Scientist: A site that mixes greasy and aromatic side chains with charged groups and exposed backbone poses a chemical problem: a binder must cover the nonpolar surface without stranding polar groups away from water. Here the target is an ImmA/IrrE family metallo-endopeptidase from Enterobacterales, and its partner is a 93-residue minibinder.

The target sequence is: MDINAVNAVLNSHWDGRLPVRPDVIAHRMGIQVTPLVPDGSNGNQSGYAEIVNGRYVIAYNANDSHSRIRFTLAHELGHHVLGHTQHGKKFREYSNQDLNSGNYFEERDANSFAAELLMPREALSVMINKEKIYSIPALASQFGVSEEAMYWRAKNLGFLNGY

The starting binder is: MKKYKVKVLEGAYDSMPEELAKGIKSKGILSLEDGGANQLELTKEQMEAFLEYFKGEAERLSKIPQDTLEESARLVFAENFVENLEKKLAEAQ

The predicted pose of the binder on its target:
């Protein structure tokens, strides 16, 4: 995943406040944010990203938790920013069929984009190193993400393993 | 023999006692960037054994001051796995 793409979005459209609001960023980029239409599907979609009549759209399941909605929006925004929607609609799914196609790598990169967008390294470093916040639950609350997402972010950035 | 899919965070997966983890392999995505936490396929007996172990770990860790990010993370993934095991065991009844 190209980190320069995430940094360009943050530099252009983020107000520098936590939590990062992916709906506001999408709006400032001219991207339509919409709730999923209830249609009786088994809830297999947490969101989608699509270009409809030249308009960029991202969607979320309004029944999801607040932190999951925020991650879904960041993920779907990632599909647009990374160019994944140039060949059609993208659904957020984790099936084995995705592992047998290019969709797996696109979904992985969209997840990486969402993590970078919602939990910027510099902001997290300030909270840990300067503000001395050592609680994963407290950090997760500050960034508006799940404790699981914050755990992974801290590990991947080397805050847990001392790298 | 029935098996159940139970979510686990990498930290809990990595901290499993070797005796309980014998023969258990994750087939799921291992990180947030890969679409989520590991999923383990466990029998009811395995779920009960893991629940006993990680409940003990969560209790032990909760009595230690959470003065480091590492200590906070250890409690988080232990409690997460306990919650997931309890939910799945309730469904298995």
């Amino acid at each position: 995943m190209d980190i320069n793409a995430v940094n360009a979005v943050l530099n252009s459209h983020w107000d520098g406040r936590l939590p990062v609001r992916p709906d506001v960023i999408a709006h400032r980029m001219g991207i339509q944010v919409t709730p999923l239409v209830p249609d009786g599907s088994n809830g297999n979609q947490s969101g989608y990203a699509e270009i409809v009549n030249g308009r960029y759209v991202i969607a979320y399941n309004a029944n999801d938790s607040h932190s999951r909605i925020r991650f879904t929006l960041a993920h779907e925004l990632g599909h647009h920013v990374l160019g994944h929607t140039q060949h059609g609609k993208k659904f957020r799914e984790y099936s084995n069929q995705d592992l047998n196609s290019g969709n797996y790598f696109e979904e992985r990169d969209a997840n990486s984009f969402a993590a970078e967008l919602l939990m910027p390294r510099e902001a997290l470093s300030v909270m840990i190193n300067k503000e001395k916040i050592y609680s994963i639950p407290a950090l997760a609350s500050q960034f508006g993400v799940s404790e699981e997402a914050m755990y992974w972010r801290a590990k991947n950035l080397g805050f847990l393993n001392g790298y | 023999m029935k098996k159940y899919k139970v979510k686990v965070l990498e930290g809990a997966y990595d901290s499993m006692p070797e005796e309980l983890a014998k023969g258990i392999k994750s087939k799921g995505i291992l990180s947030l960037e890969d679409g989520g936490a590991n999923q383990l396929e466990l029998t009811k007996e395995q779920m009960e054994a893991f629940l006993e172990y990680f409940k003990g770990e969560a209790e032990r860790l909760s009595k230690i001051p959470q003065d480091t990010l590492e200590e906070s993370a250890r409690l988080v993934f232990a409690e997460n796995f306990v919650e997931n095991l309890e939910k799945k065991l309730a469904e298995a009844q």

Colleague: All the structures and binding effects are computed, with none tested by experiment. Each round mutates the best binder so far, which we call the reference.

Scientist: What happens with E33G in a loop, plus L69D and A73I in helix 3?

Colleague: Predicted affinity falls sharply, and the starting design remains the reference. Binder Leu69 normally rests against target Ile128, Tyr134, Phe159 and Leu160, and binder Ala73 against target Tyr151 and Leu160; binder Glu33 has no steady partner. Burying a charge or crowding a small residue's space could be costly, but the variant cannot be placed reliably, and no mutation can be blamed individually.

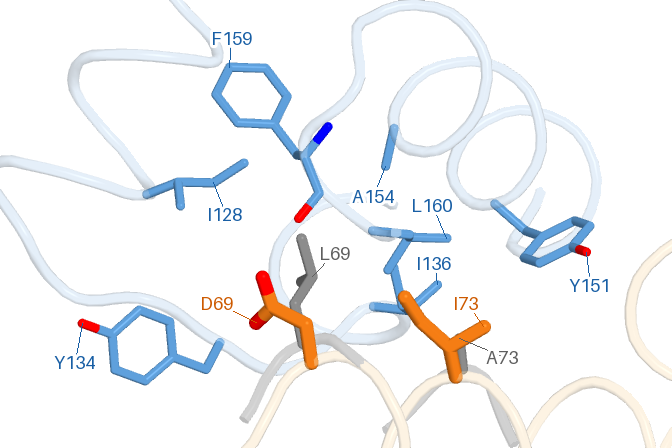
L69D and A73I are laid onto the earlier pose near target Ile128, Tyr134, Tyr151 and Leu160, with old side chains gray, new ones orange and target residues blue. These views use one predicted model apiece and draw its polar contacts as dashes; a bond that most other predictions lack is treated as absent in the text.

Scientist: How about V76M, also in helix 3?

Colleague: It is predicted to be tolerated, though the reference keeps valine. Valine touches target Ile136 and Pro137, whereas the longer methionine reaches target Glu147 and Tyr151. Elsewhere a salt bridge to target Glu148 appears and a hydrogen bond to target Tyr151 disappears, so gains and losses may roughly cancel.

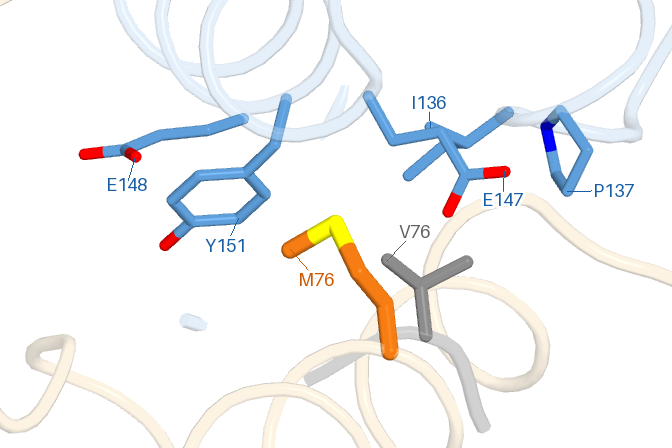
V76M is shown with target Ile136, Pro137, Glu147 and Tyr151.

Scientist: And the loop mutation L32Q, with E70L and V76A in helix 3?

Colleague: That is a much poorer predicted binder, and it is set aside. In the reference, binder Leu32 lies against target Phe71 and Trp152, while binder Glu70 only grazes target Leu160. A polar glutamine beside those rings, or a shortened side chain at binder position 76, might weaken nonpolar packing. With no dependable bound structure, the cause stays open.

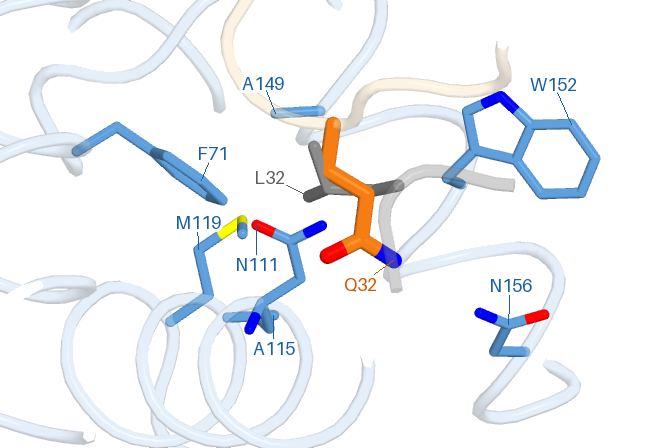
L32Q is shown with target residues including Phe71 and Trp152.

Scientist: What does F77E do in helix 3?

Colleague: Predicted affinity rises greatly, making this the new reference. Phenylalanine simply leans on target Tyr151. Glutamate lies against both target Tyr151 and Tyr163 and hydrogen-bonds to each. Tyrosine offers a hydroxyl as well as a ring, so an acceptor probably suits this spot better than a plain hydrophobe. Binder Leu9 also gains contact with target Trp152, and binder Glu70 with target Tyr163.

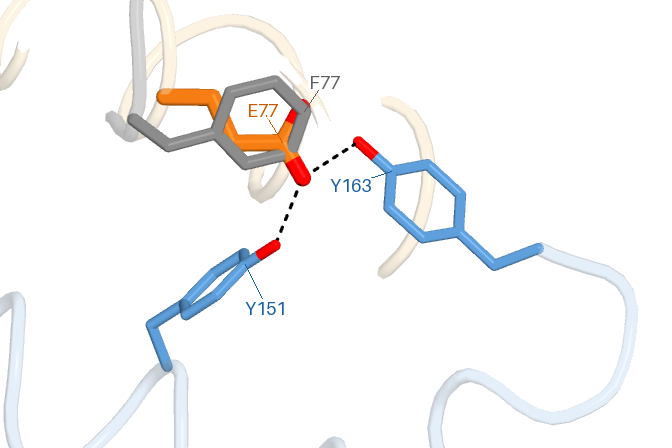
F77E is shown beside target Tyr151 and Tyr163.

Scientist: How does S72Q fare in the same helix?

Colleague: It is predicted to be severely damaging, so serine stays. Binder Ser72 nestles against target Ser135 and Ile136 and hydrogen-bonds to the latter's backbone. Glutamine is polar too, but may be too long to bond at such close range. That is an inference, since the variant has no trustworthy placement.

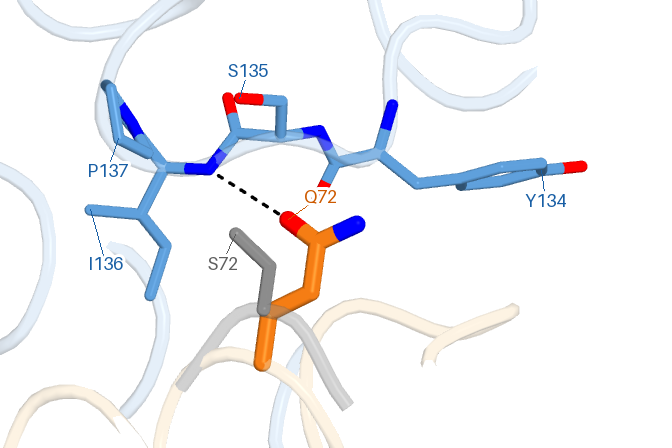
S72Q is shown with target Tyr134, Ser135, Ile136 and Pro137.

Scientist: Returning to binder position 77, what about E77W?

Colleague: This is expected to reduce affinity greatly, and glutamate is retained. Tryptophan still touches and hydrogen-bonds to target Tyr151, but target Tyr163 loses its contacts with binder positions 70, 73 and 77. Both aromatic residues tried here engage only Tyr151, which suggests that glutamate's advantage lies in bridging the tyrosines.

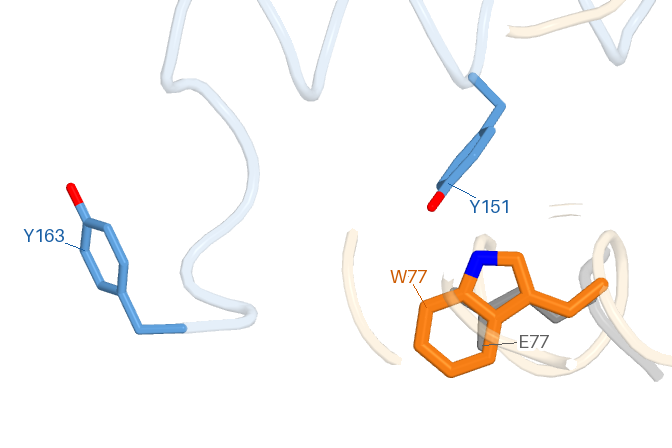
E77W is shown beside target Tyr151 and Tyr163.

Scientist: What follows from D34E, in strand 3?

Colleague: By the model, the variant is far less likely to bind, so the reference holds. Binder Asp34 sits against target Asn111, while the glutamate version finds no convincing bound arrangement. The charge is unchanged, so the extra length may be the difficulty.

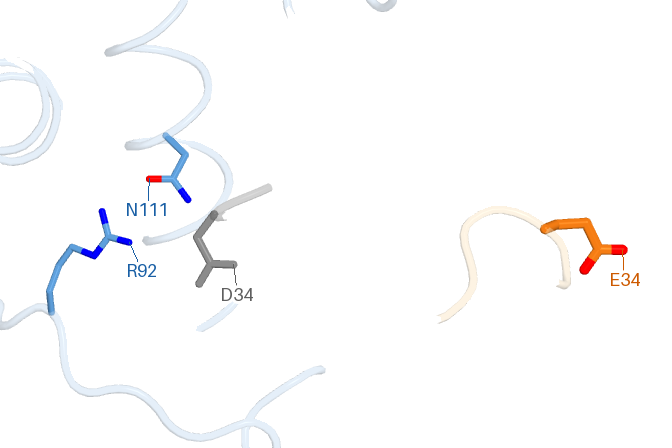
D34E is laid onto the earlier pose near target Arg92 and Asn111.

Scientist: And L9W, in the loop before helix 1?

Colleague: Predicted affinity falls, and leucine stays. Either side chain contacts target Glu148, Tyr151 and Trp152. With tryptophan, however, binder Glu10 loses its salt bridge to target Lys155, and the backbone of binder Gly11 loses its hydrogen bond to target Tyr151. The bulky ring seems to displace its neighbors.

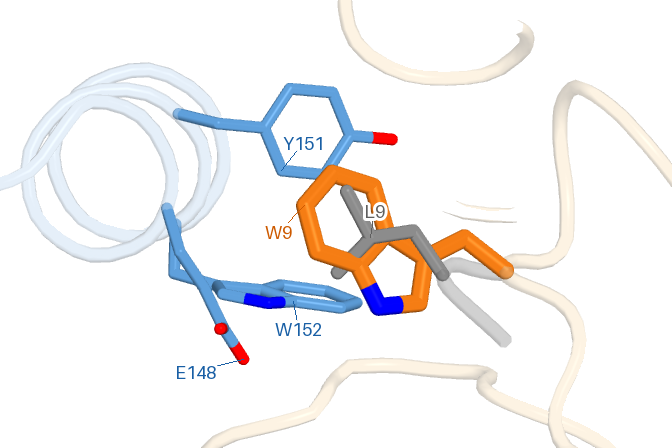
L9W is shown with target Glu148, Tyr151 and Trp152.

Scientist: What about D14E in helix 1, G28L in strand 2 and D34G in strand 3?

Colleague: Together they give a much better predicted binder, which becomes the reference. The binder shifts on the target: its new Leu28 meets target Leu99, and its Leu30 gains target Tyr104, Glu107 and Arg108. Binder position 34 exchanges target Asn111 for glancing contact with Phe71, Trp152 and Asn156, while binder position 14 has no steady partner before or after. Added nonpolar surface and reduced bulk may cooperate, but this round cannot divide the credit.

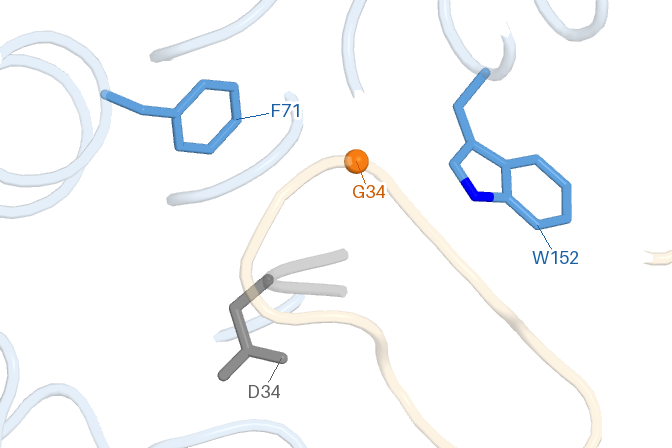
D34G is shown near target Phe71 and Trp152, with the old binder laid onto the new pose.

Scientist: How do L9I in the loop, Q39S in strand 3 and R74Y in helix 3 compare?

Colleague: Predicted affinity falls steeply, and none is kept. In the reference, binder Leu9 fits against target Glu148, Tyr151 and Trp152, binder Arg74 lies on target Tyr163, and binder Gln39 merely brushes target Asn96. Changing shape at either of the first two could spoil the fit, but the variant's placement is too uncertain to tell.

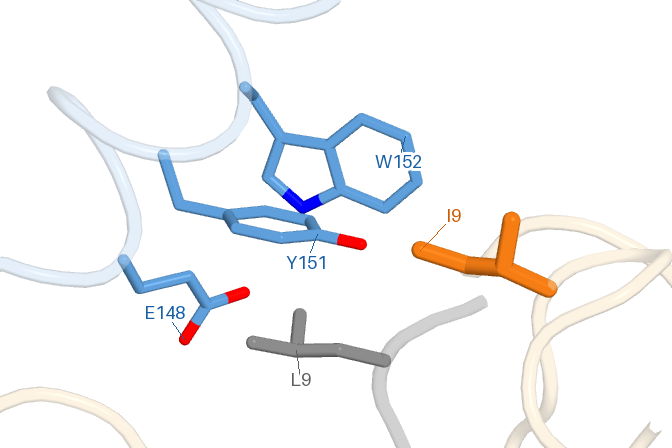
L9I is laid onto the earlier pose near target Glu148, Tyr151 and Trp152.

Scientist: What does I29Y do in strand 2?

Colleague: Predicted affinity hardly moves, so the reference is unchanged. Isoleucine skims target Gln97 and Asp98, whereas tyrosine settles against target Asn96. There appears to be room for a ring beside this target loop, but little reward for it.

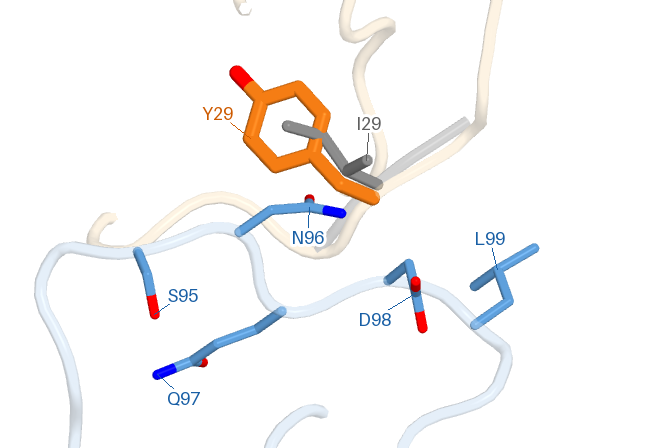
I29Y is shown along the target loop from Ser95 to Leu99.

Scientist: And G36I, in strand 3?

Colleague: It is expected to enhance affinity and is carried forward. Glycine, lacking a side chain, makes only faint contact with target Trp152. Isoleucine reaches target Leu99, which binder Leu28 also touches, and probably shields more of that nonpolar side chain from water.

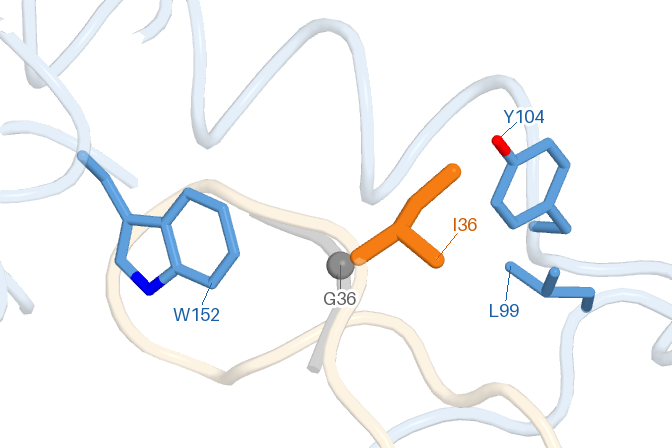
G36I is shown with target Leu99, Tyr104 and Trp152.

Scientist: What about L32M, in the loop between those strands?

Colleague: It is predicted to be tolerated without real gain, so leucine remains. In the current pose, binder Leu32 lies along target Tyr94, Ser95 and Asn96; methionine instead touches target Arg68, Glu93 and Tyr94. Both make backbone hydrogen bonds to target Arg92 and Asn96, which may explain why this swap matters little.

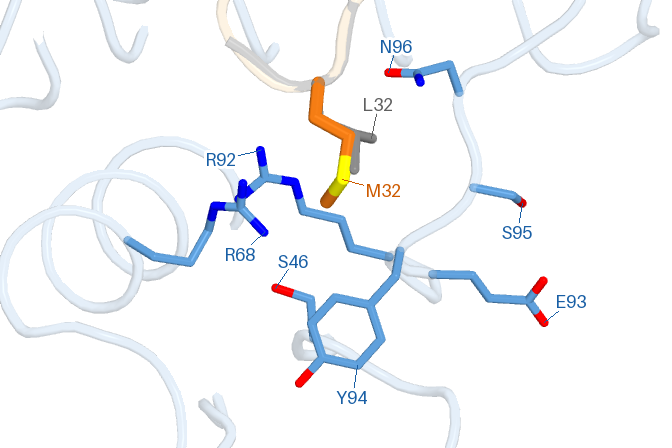
L32M is shown with target Arg68 and the stretch from Arg92 to Asn96.

Scientist: Back in helix 3, how does R74A fare?

Colleague: The model makes binding far less likely, and arginine is retained. Binder Arg74 rests against target Tyr163, which alanine is probably too short to reach. The earlier combination containing R74Y also fared badly, consistent with a preference for arginine. Neither variant yields a reliable complex, so the mechanism is uncertain.

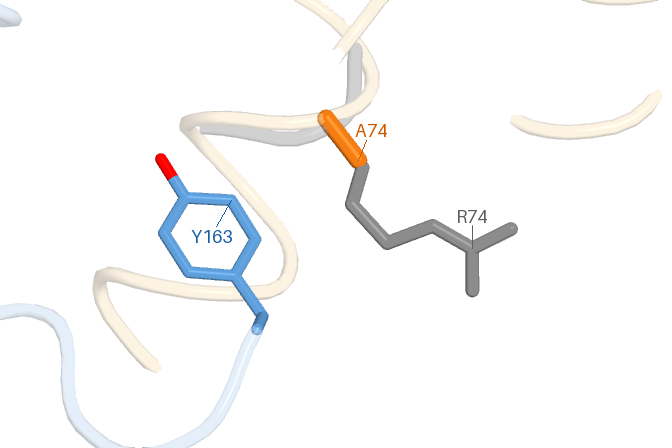
R74A is laid onto the earlier pose beside target Tyr163.

Scientist: What comes of I29L in strand 2, with V76H and N80Y in helix 3?

Colleague: The set is predicted to be strongly damaging and is dropped. Binder His76 leaves target Ile136 and Pro137 for Glu147, Glu148 and Tyr151. Binder Tyr80 touches target Glu148 without asparagine's hydrogen bond, and binder Lys7 loses its salt bridge to that glutamate. Binder Leu29 keeps target Asn96 and adds Asp98. Since methionine at binder position 76 moves similarly without penalty, depriving target Glu148 of polar partners is a plausible cause, though not an isolated one.

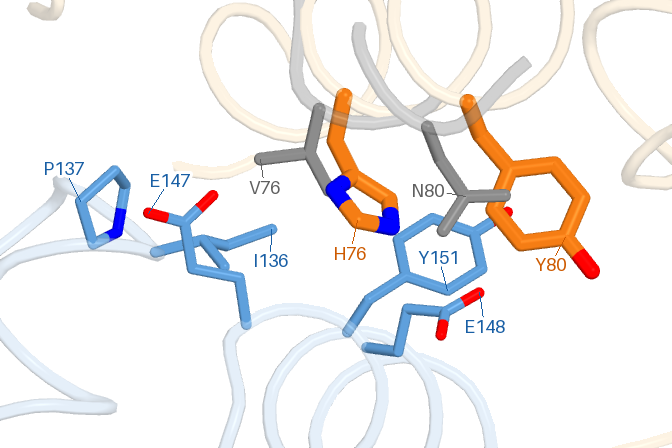
V76H and N80Y are shown with target Ile136, Pro137, Glu147, Glu148 and Tyr151.

Scientist: And the loop mutation E33D?

Colleague: It is about as good a predicted binder as the reference, which keeps glutamate. In this pose, either acid forms a salt bridge with target Arg68, hydrogen-bonds to target Ser146 and touches target Ala149. Both also sit near the like charge of target Glu148, so shortening the chain seems to preserve attraction and repulsion alike.

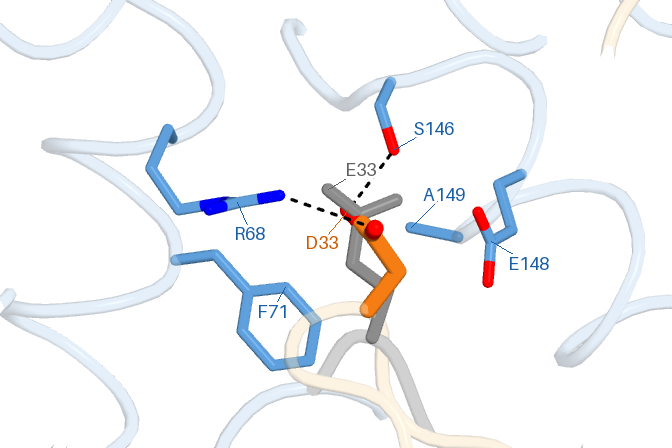
E33D is shown with target Arg68, Ser146, Glu148 and Ala149.

Scientist: What happens with G35I in strand 3, plus E70F and V76D in helix 3?

Colleague: Predicted affinity falls a long way, and the reference stands. Binder Ile35 contacts target Glu148, Ala149 and Trp152, where glycine only grazed Trp152. Binder Phe70 touches target Gly162, giving up glutamate's contacts with target Leu160 and Tyr163 and its hydrogen bond to the backbone of Asn161. Binder Asp76 loses target Pro137 and brings negative charge near target Glu147. Binder Leu9 and Leu30 also lose some packing. Repulsion, lost bonding and crowding could all contribute.

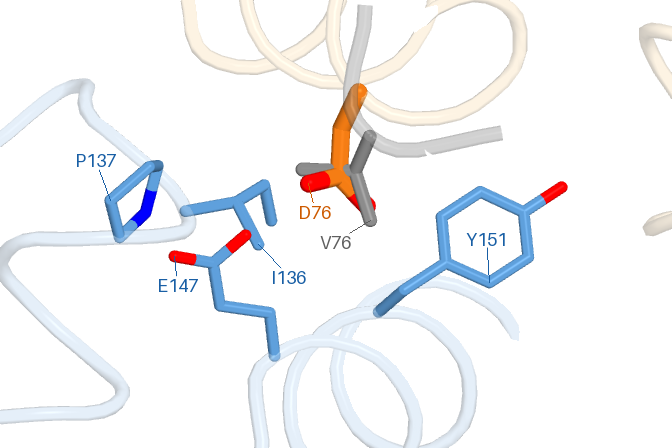
V76D is shown with target Ile136, Pro137, Glu147 and Tyr151.

Scientist: Which design ranks highest overall?

Colleague: The one carrying D14E, G28L, D34G, G36I and F77E. It is a far better predicted binder than the start, with a confidently modeled interface.

Its sequence is: MKKYKVKVLEGAYESMPEELAKGIKSKLILSLEGGIANQLELTKEQMEAFLEYFKGEAERLSKIPQDTLEESARLVEAENFVENLEKKLAEAQ

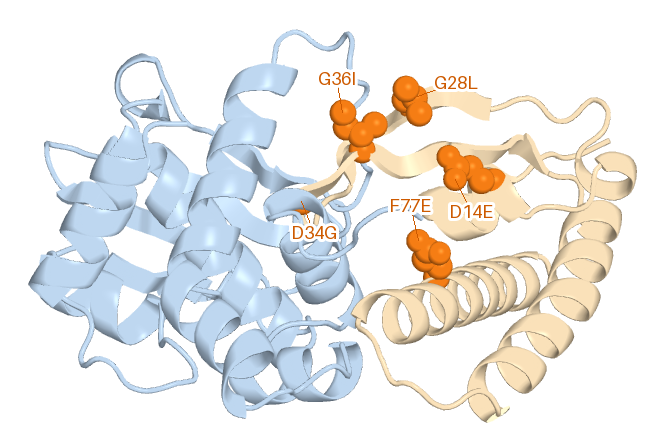
The whole complex shows the target in pale blue and the binder in pale orange, with side chains that differ from the start as orange spheres.

Scientist: So what does this target want from a binder?

Colleague: Along binder helix 3, the predictions favor small, polar Ser72 against the target backbone, Glu77 bridging target Tyr151 and Tyr163, and long Arg74 beside the latter. Single mutations support each. Nonpolar Leu69 and Val76, small Ala73, and hydrogen-bonding Glu70 and Asn80 complete that binder face, though their evidence comes mostly from combined mutations.

Elsewhere on the binder, the predictions favor leucine at 9 and aliphatic side chains at 28 and 36 to cover target Leu99. Glycine suits position 34, although its benefit, like that of Leu28, is never isolated. Binder Leu30 and Leu32 supply packing and backbone hydrogen bonds. There is some latitude, with tyrosine at 29, methionine at 32 or 76, and either acid at 33 all predicted to be tolerated.

The predictions argue against large aromatics at binder positions 9 and 77, longer side chains at 34 and 72, and trimming Arg74. Less certainly, they discourage acids at binder positions 69 and 76, where the target offers mainly nonpolar surface and, beside the latter, a negative charge of its own.